Client: The target is a DUF2218 domain-containing protein from Donghicola: MKTFTIFRTDNASRYLQQLCKHFQHKTEVVFTATEGRCVFDVATAQMIAGDDLLKVTIEAEDAAGLERGQNVIWKHLERFAFRESLPAPDWQIV

The starting nanobody is: QVQLQESGGGLVQAGGSLRLSCAASGRTDSDYVMGWFRQAPGKEREFVATVDWDYGSTVYADFVKGRFTLSRDNAKNMVYLQMNSLKPEDTAVYYCGAIDALRVKSASNKDNYWGQGTQVTVSS

Modelled complex:
Amino acid sequence: MKTFTIFRTDNASRYLQQLCKHFQHKTEVVFTATEGRCVFDVATAQMIAGDDLLKVTIEAEDAAGLERGQNVIWKHLERFAFRESLPAPDWQIV
Amino acid sequence: QVQLQESGGGLVQAGGSLRLSCAASGRTDSDYVMGWFRQAPGKEREFVATVDWDYGSTVYADFVKGRFTLSRDNAKNMVYLQMNSLKPEDTAVYYCGAIDALRVKSASNKDNYWGQGTQVTVSS
């Protein structure tokens, strides 16, 4: 199962790198300034940073894992983006 | 520091129900979720269920099969495990935990916090 969302922000690469650096101490993470992949035990997150958007895709085996992965990403991004008020994500089926 | 106190364990006949409670105190950062693990004699501690404080989402072990329901009361800092249709194989010490959100199924993660445990015994 896959869902994605797009965050509109000029800080996409910065947020991608902050998220990946935070998670890499606890789980398998591979990233560059524009792409990232984080493997959690119930979901996998894929991120792509453009100039004004951050696309996040969550993949999991079931709806529970999907929701956990979505919440992990949003919970941390919301904190890192404290200087701007990003709207809560609207996750779309892929 | 997080302090966790379980209650509600006891002896129950097969097919019966029991509700476990966990009172949490102290602070955790956003890297933790709350949950239940169990350990039967001679076995390793195994994942039962976790719930996210902020969003209420739950993850259950496959053996639960809808028999258990995890819920929370954020105003009271309480987490509950409603256990229905209990079987003798559910007999174990049940531990409340503050669990690493990235490794919600791992009992061996050193960053997890645990309560003292509460005994659940299911007789036939």

Consultant: Every structure and outcome here comes from a model's prediction, not from an experiment.

Client: Numbering each chain sequentially, is S to D at position 57 of the binder deleterious to binding?

Consultant: No, it is predicted to be highly advantageous. The starting design has no reliable placement on the target, whereas the mutant does. Its D57, in CDR2, forms a salt bridge and a backbone hydrogen bond with target R68, hydrogen-bonds to N71 and rests against E67. The new charge pair plausibly anchors the loop. This mutant becomes the parent, the design we build on and compare against.

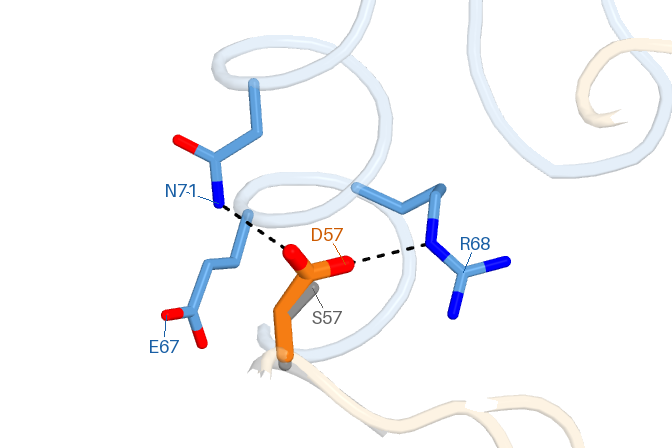
S to D at position 57, with the old side chain gray, the new one orange, and target E67, R68 and N71 blue. Here and below, any dashes link polar atoms that lie close in one sampled model; a bond that most other predictions lack is treated as absent in the text.

Client: If the binder carried D to K at position 52, would binding get stronger?

Consultant: No, it is predicted to weaken sharply. In the parent, D52 of CDR2 forms a salt bridge with target K75. Lysine would replace that attraction with repulsion, which may be why the mutant finds no convincing pose.

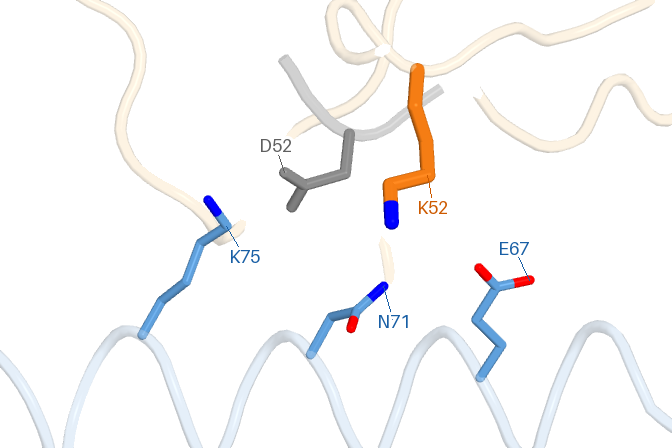
D to K at position 52, with target E67, N71 and K75.

Client: Would a mutant with D to H at position 31 be preferred over the parent?

Consultant: No, the parent is predicted to bind far better. Its D31, in CDR1, hydrogen-bonds to target H22 and H76 and makes a salt bridge with K26. The mutant cannot be placed with confidence. Histidine is bulkier and lacks the negative charge, so it probably cannot serve the same partners.

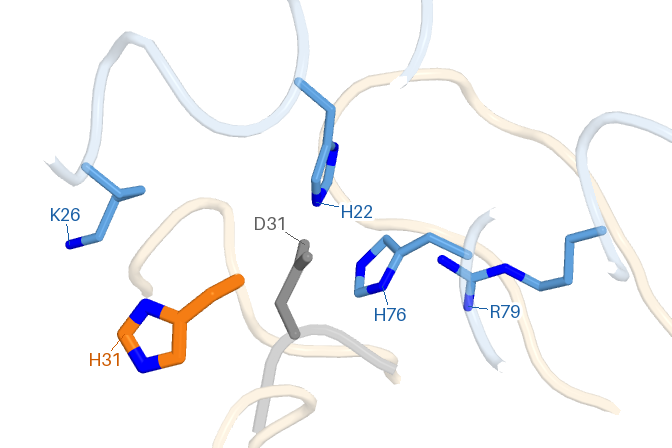
D to H at position 31, with target H22, K26, H76 and R79.

Client: Could D to E at position 52 boost affinity?

Consultant: No, predicted affinity falls steeply. Glutamate keeps the charge that pairs D52 with target K75, yet no dependable pose remains. Charge alone seems insufficient here, and the shorter reach of aspartate probably matters too.

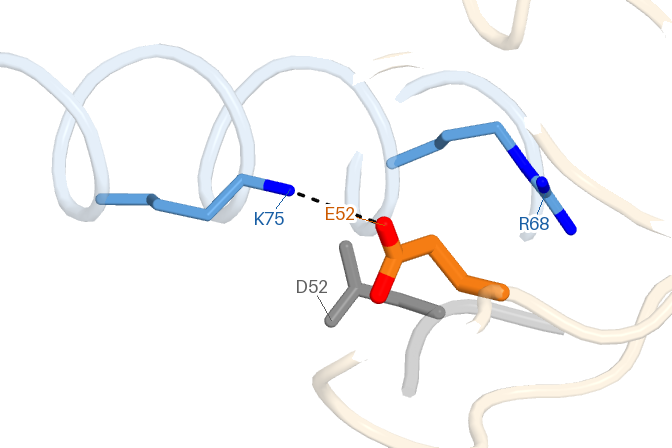
D to E at position 52, with target R68 and K75.

Client: Can a mutant with V to I at position 33 out-bind the parent?

Consultant: No, it is predicted to fall far short. V33 in CDR1 only grazes target R68, but with isoleucine the whole placement becomes uncertain. That slight contact does not explain so large a loss.

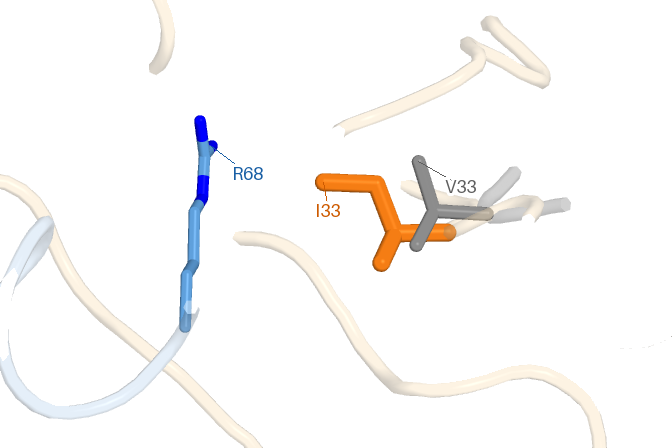
V to I at position 33, with target R68.

Client: Does binding survive V to T at position 59 together with R to Y at position 103?

Consultant: No, modelled binding weakens greatly, with no trustworthy pose. In the parent, V59 of CDR2 leans on target R68, and R103 of CDR3 forms a salt bridge with target D41. Threonine makes the first site more polar and tyrosine removes the charge from the second. Either or both could be responsible.

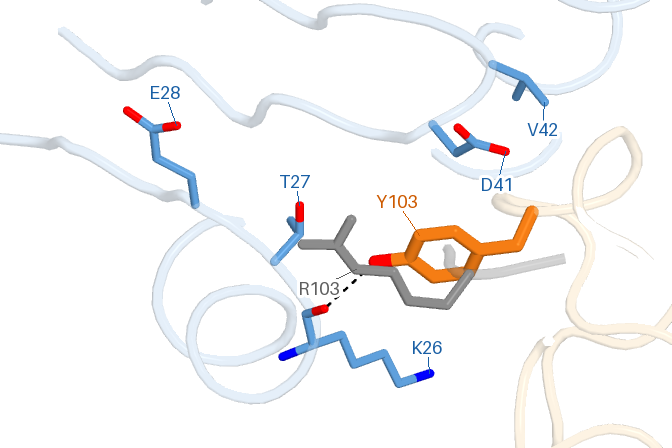
R to Y at position 103, with target K26, T27, E28, D41 and V42.

Client: Is Y to D at position 55 deleterious to binding?

Consultant: Yes, severely so in the prediction. Y55 in CDR2 lies against target N71, W74 and K75 and hydrogen-bonds to W74, while the mutant has no clear docking position. A small, charged aspartate probably cannot replace the broad surface that the ring lays on this helix.

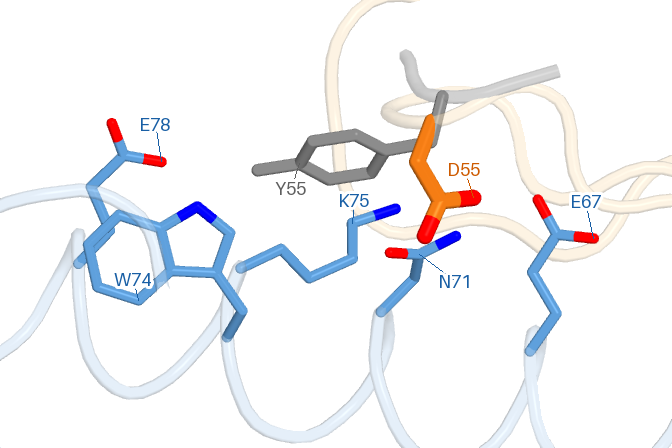
Y to D at position 55, overlaid on the parent's pose, with target N71, W74, K75 and E78.

Client: If the binder carried L to I at position 102 and R to N at position 103, would binding get stronger?

Consultant: Yes, it is expected to get much stronger. In CDR3, I102 keeps leucine's contacts with target F23, K26 and F40 and its backbone-to-backbone hydrogen bond with D41, and also reaches T27. N103 gives up the salt bridge with target D41 and hydrogen-bonds to the backbone of K26. The loop may fit more snugly, though neither mutation can be credited alone. Both enter the parent.

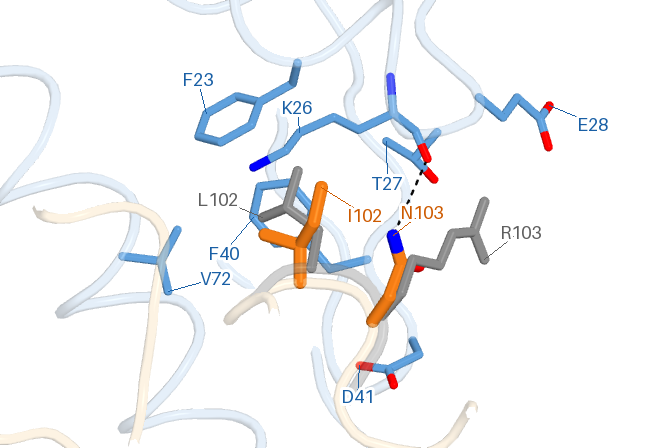
L to I at position 102 and R to N at position 103, with target F23, K26, T27, F40 and D41.

Client: Would a mutant with Y to W at position 55, T to R at position 58 and D to T at position 100 be preferred?

Consultant: No, the parent is predicted to bind far better, and the mutant's placement is unresolved. In the parent, Y55 sits against target N71, W74 and K75, T58 brushes A64 and R68, and D100 of CDR3 forms a salt bridge with K26. A larger ring, a positive charge near R68 or the lost bridge could each hurt, but their effects cannot be separated.

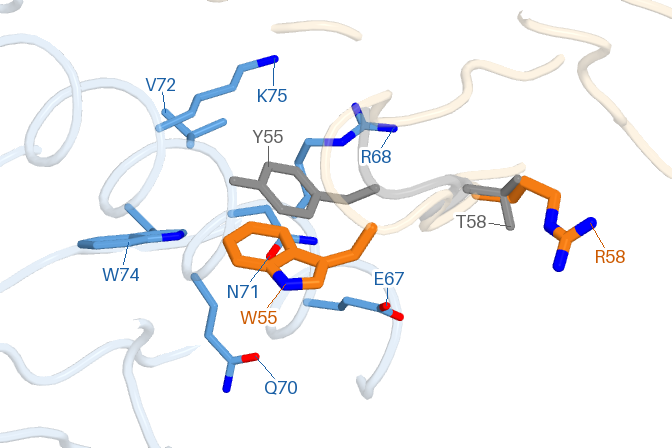
Y to W at position 55 and T to R at position 58, overlaid on the parent's pose, with target R68, N71, W74 and K75.

Client: Could D to K at position 57 with V to D at position 59 boost affinity?

Consultant: No, computed affinity drops heavily, and no credible pose emerges. Binder D57 lies near the like charge of target E67, but it also pairs with R68, which lysine would probably repel. Aspartate at 59 puts a charge where valine rests on target A64 and R68. Both changes may contribute.

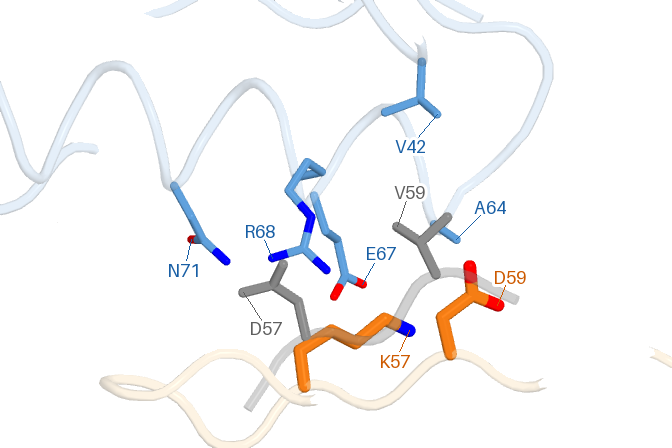
D to K at position 57 and V to D at position 59, with target A64, E67, R68 and N71.

Client: Can a mutant with T to W at position 58 out-bind the parent?

Consultant: No, its predicted binding falls far short. Like threonine, tryptophan at this CDR2 position only skims target A64 and R68. Elsewhere, binder Y55 switches its hydrogen bond from target W74 to E78, D57 settles against R68 and away from the charge of E67, and I102 meets V72. These shifts do not account for the loss.

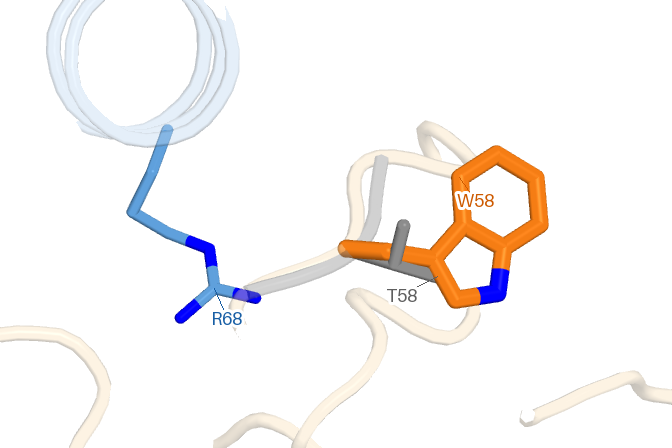
T to W at position 58, with target R68.

Client: Does binding survive I to V at position 102 intact?

Consultant: Yes, and it is predicted to improve. Valine retains the contacts with target F23, K26 and F40 and the backbone bond with D41, while trading T27 for V72. Binder S30, D31 and D52 gain packing against target H76, K26 and R68 respectively. However, D31 loses its salt bridge with K26, and binder V33 and T50 lose contacts with R68. The smaller side chain may let the interface settle differently. V102 is carried forward.

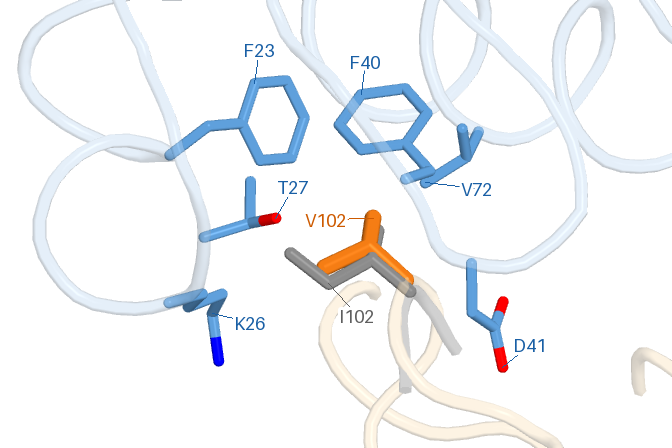
I to V at position 102, with target F23, K26, T27, F40, D41 and V72.

Client: Is combining S to I at position 30, Y to F at position 55 and V to I at position 104 deleterious?

Consultant: No, it is modelled as advantageous. I30 in CDR1 still touches target K75 and H76, and packs against R79 where serine makes a hydrogen bond. F55 keeps the ring contacts with target N71, W74 and K75 but loses the hydrogen bonds to W74 and E78. I104 in CDR3 keeps its backbone bond to target D41 and its contact with R68, and adds V42. Extra nonpolar contact may outweigh the lost hydrogen bonds, though no single mutation is isolated. All three join the parent.

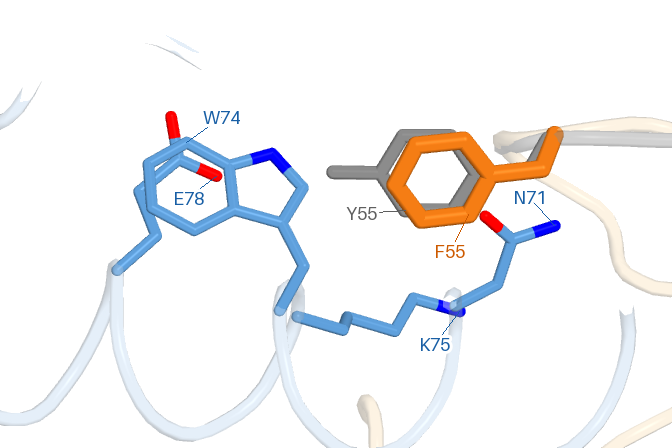
Y to F at position 55, with target N71, W74, K75 and E78.

Client: If the binder carried I to M at position 30, would binding get stronger?

Consultant: No, predicted binding stays about the same. Methionine keeps the contacts with target K75, H76 and R79 and extends to F80, apparently without net benefit. The parent keeps I30.

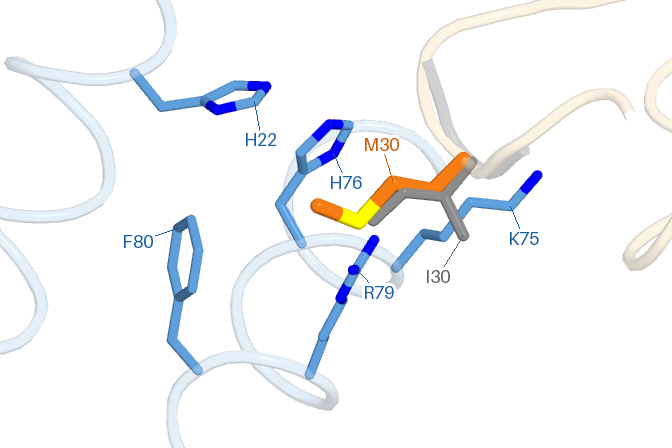
I to M at position 30, with target K75, H76, R79 and F80.

Client: Would a mutant with K to Y at position 105 be preferred over the parent?

Consultant: No, neither is predicted to bind better. At this CDR3 position, both residues make a backbone hydrogen bond to target D41 and touch V42, which may explain the tolerance. Tyrosine also rests against D41, while target R68 gains contacts with binder V33 and T50 and loses some with D52 and D57. K105 stays.

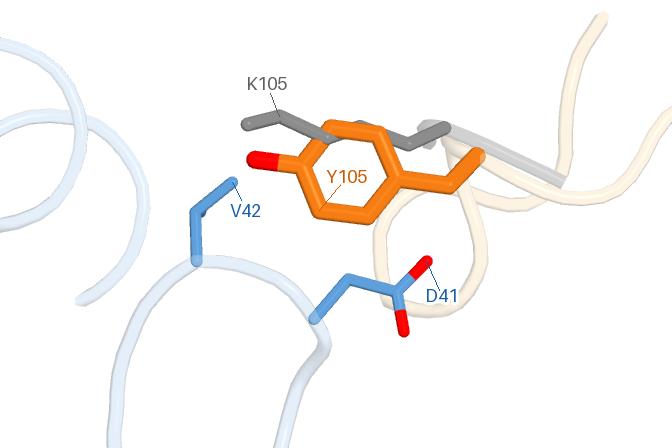
K to Y at position 105, with target D41 and V42.

Client: Could N to H at position 103 boost affinity?

Consultant: No, it is expected to stay level. Histidine hydrogen-bonds to the backbone of target K26 as asparagine does, so either seems able to fill the role, although binder V102 loses touch with target V72. The parent is unchanged.

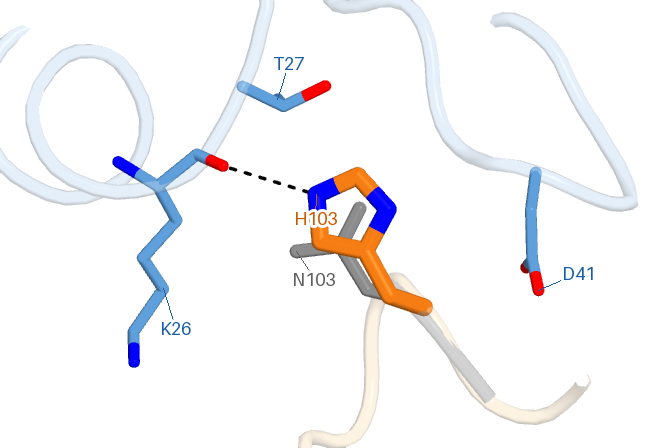
N to H at position 103, with target K26, T27 and D41.

Client: Which design comes out best overall?

Consultant: It is the current parent, carrying I30, F55, D57, V102, N103 and I104. Its interface is modelled with confidence, and it is predicted to bind far better than the start: QVQLQESGGGLVQAGGSLRLSCAASGRTDIDYVMGWFRQAPGKEREFVATVDWDFGDTVYADFVKGRFTLSRDNAKNMVYLQMNSLKPEDTAVYYCGAIDAVNIKSASNKDNYWGQGTQVTVSS

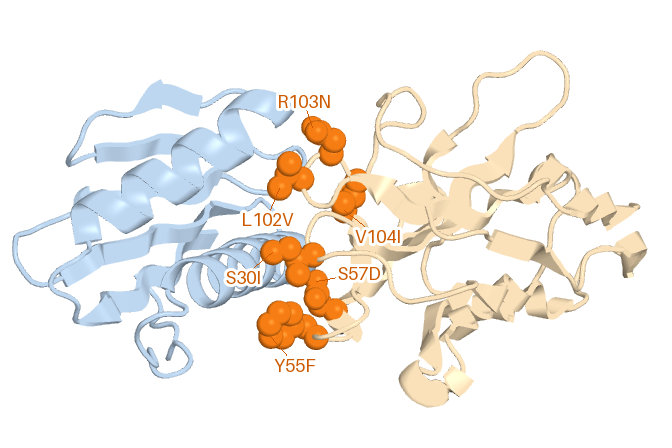
The final complex, with the target pale blue, the binder pale orange and side chains that differ from the start as orange spheres.

Client: What does this target want from a binder?

Consultant: The predictions favor aspartates facing its basic residues. Binder D52 pairs with target R68 and K75, D54 with K75, D57 with R68 and D100 with K26, while D31 hydrogen-bonds to H22 and H76.

Around those charges, they favor nonpolar packing: isoleucine or methionine at 30 against target K75, H76 and R79, a phenyl ring at 55 against N71, W74 and K75, and a compact valine at 102 among F23, K26, F40 and V72. Binder V59 and I104 both lean on target R68. The CDR3 backbone holds target D41 through positions 102, 104 and 105, with lysine or tyrosine accepted at 105, and asparagine or histidine at 103 bonds to the backbone of target K26.

The predictions argue against lysine or even glutamate at 52, histidine at 31 and aspartate at 55. They also disfavor the bulkier isoleucine at 33 and tryptophan at 58, although those positions touch the target only lightly. Reversing the charge at 57, making 59 polar and removing the charge at 100 all look risky, but that evidence comes only from combined mutations.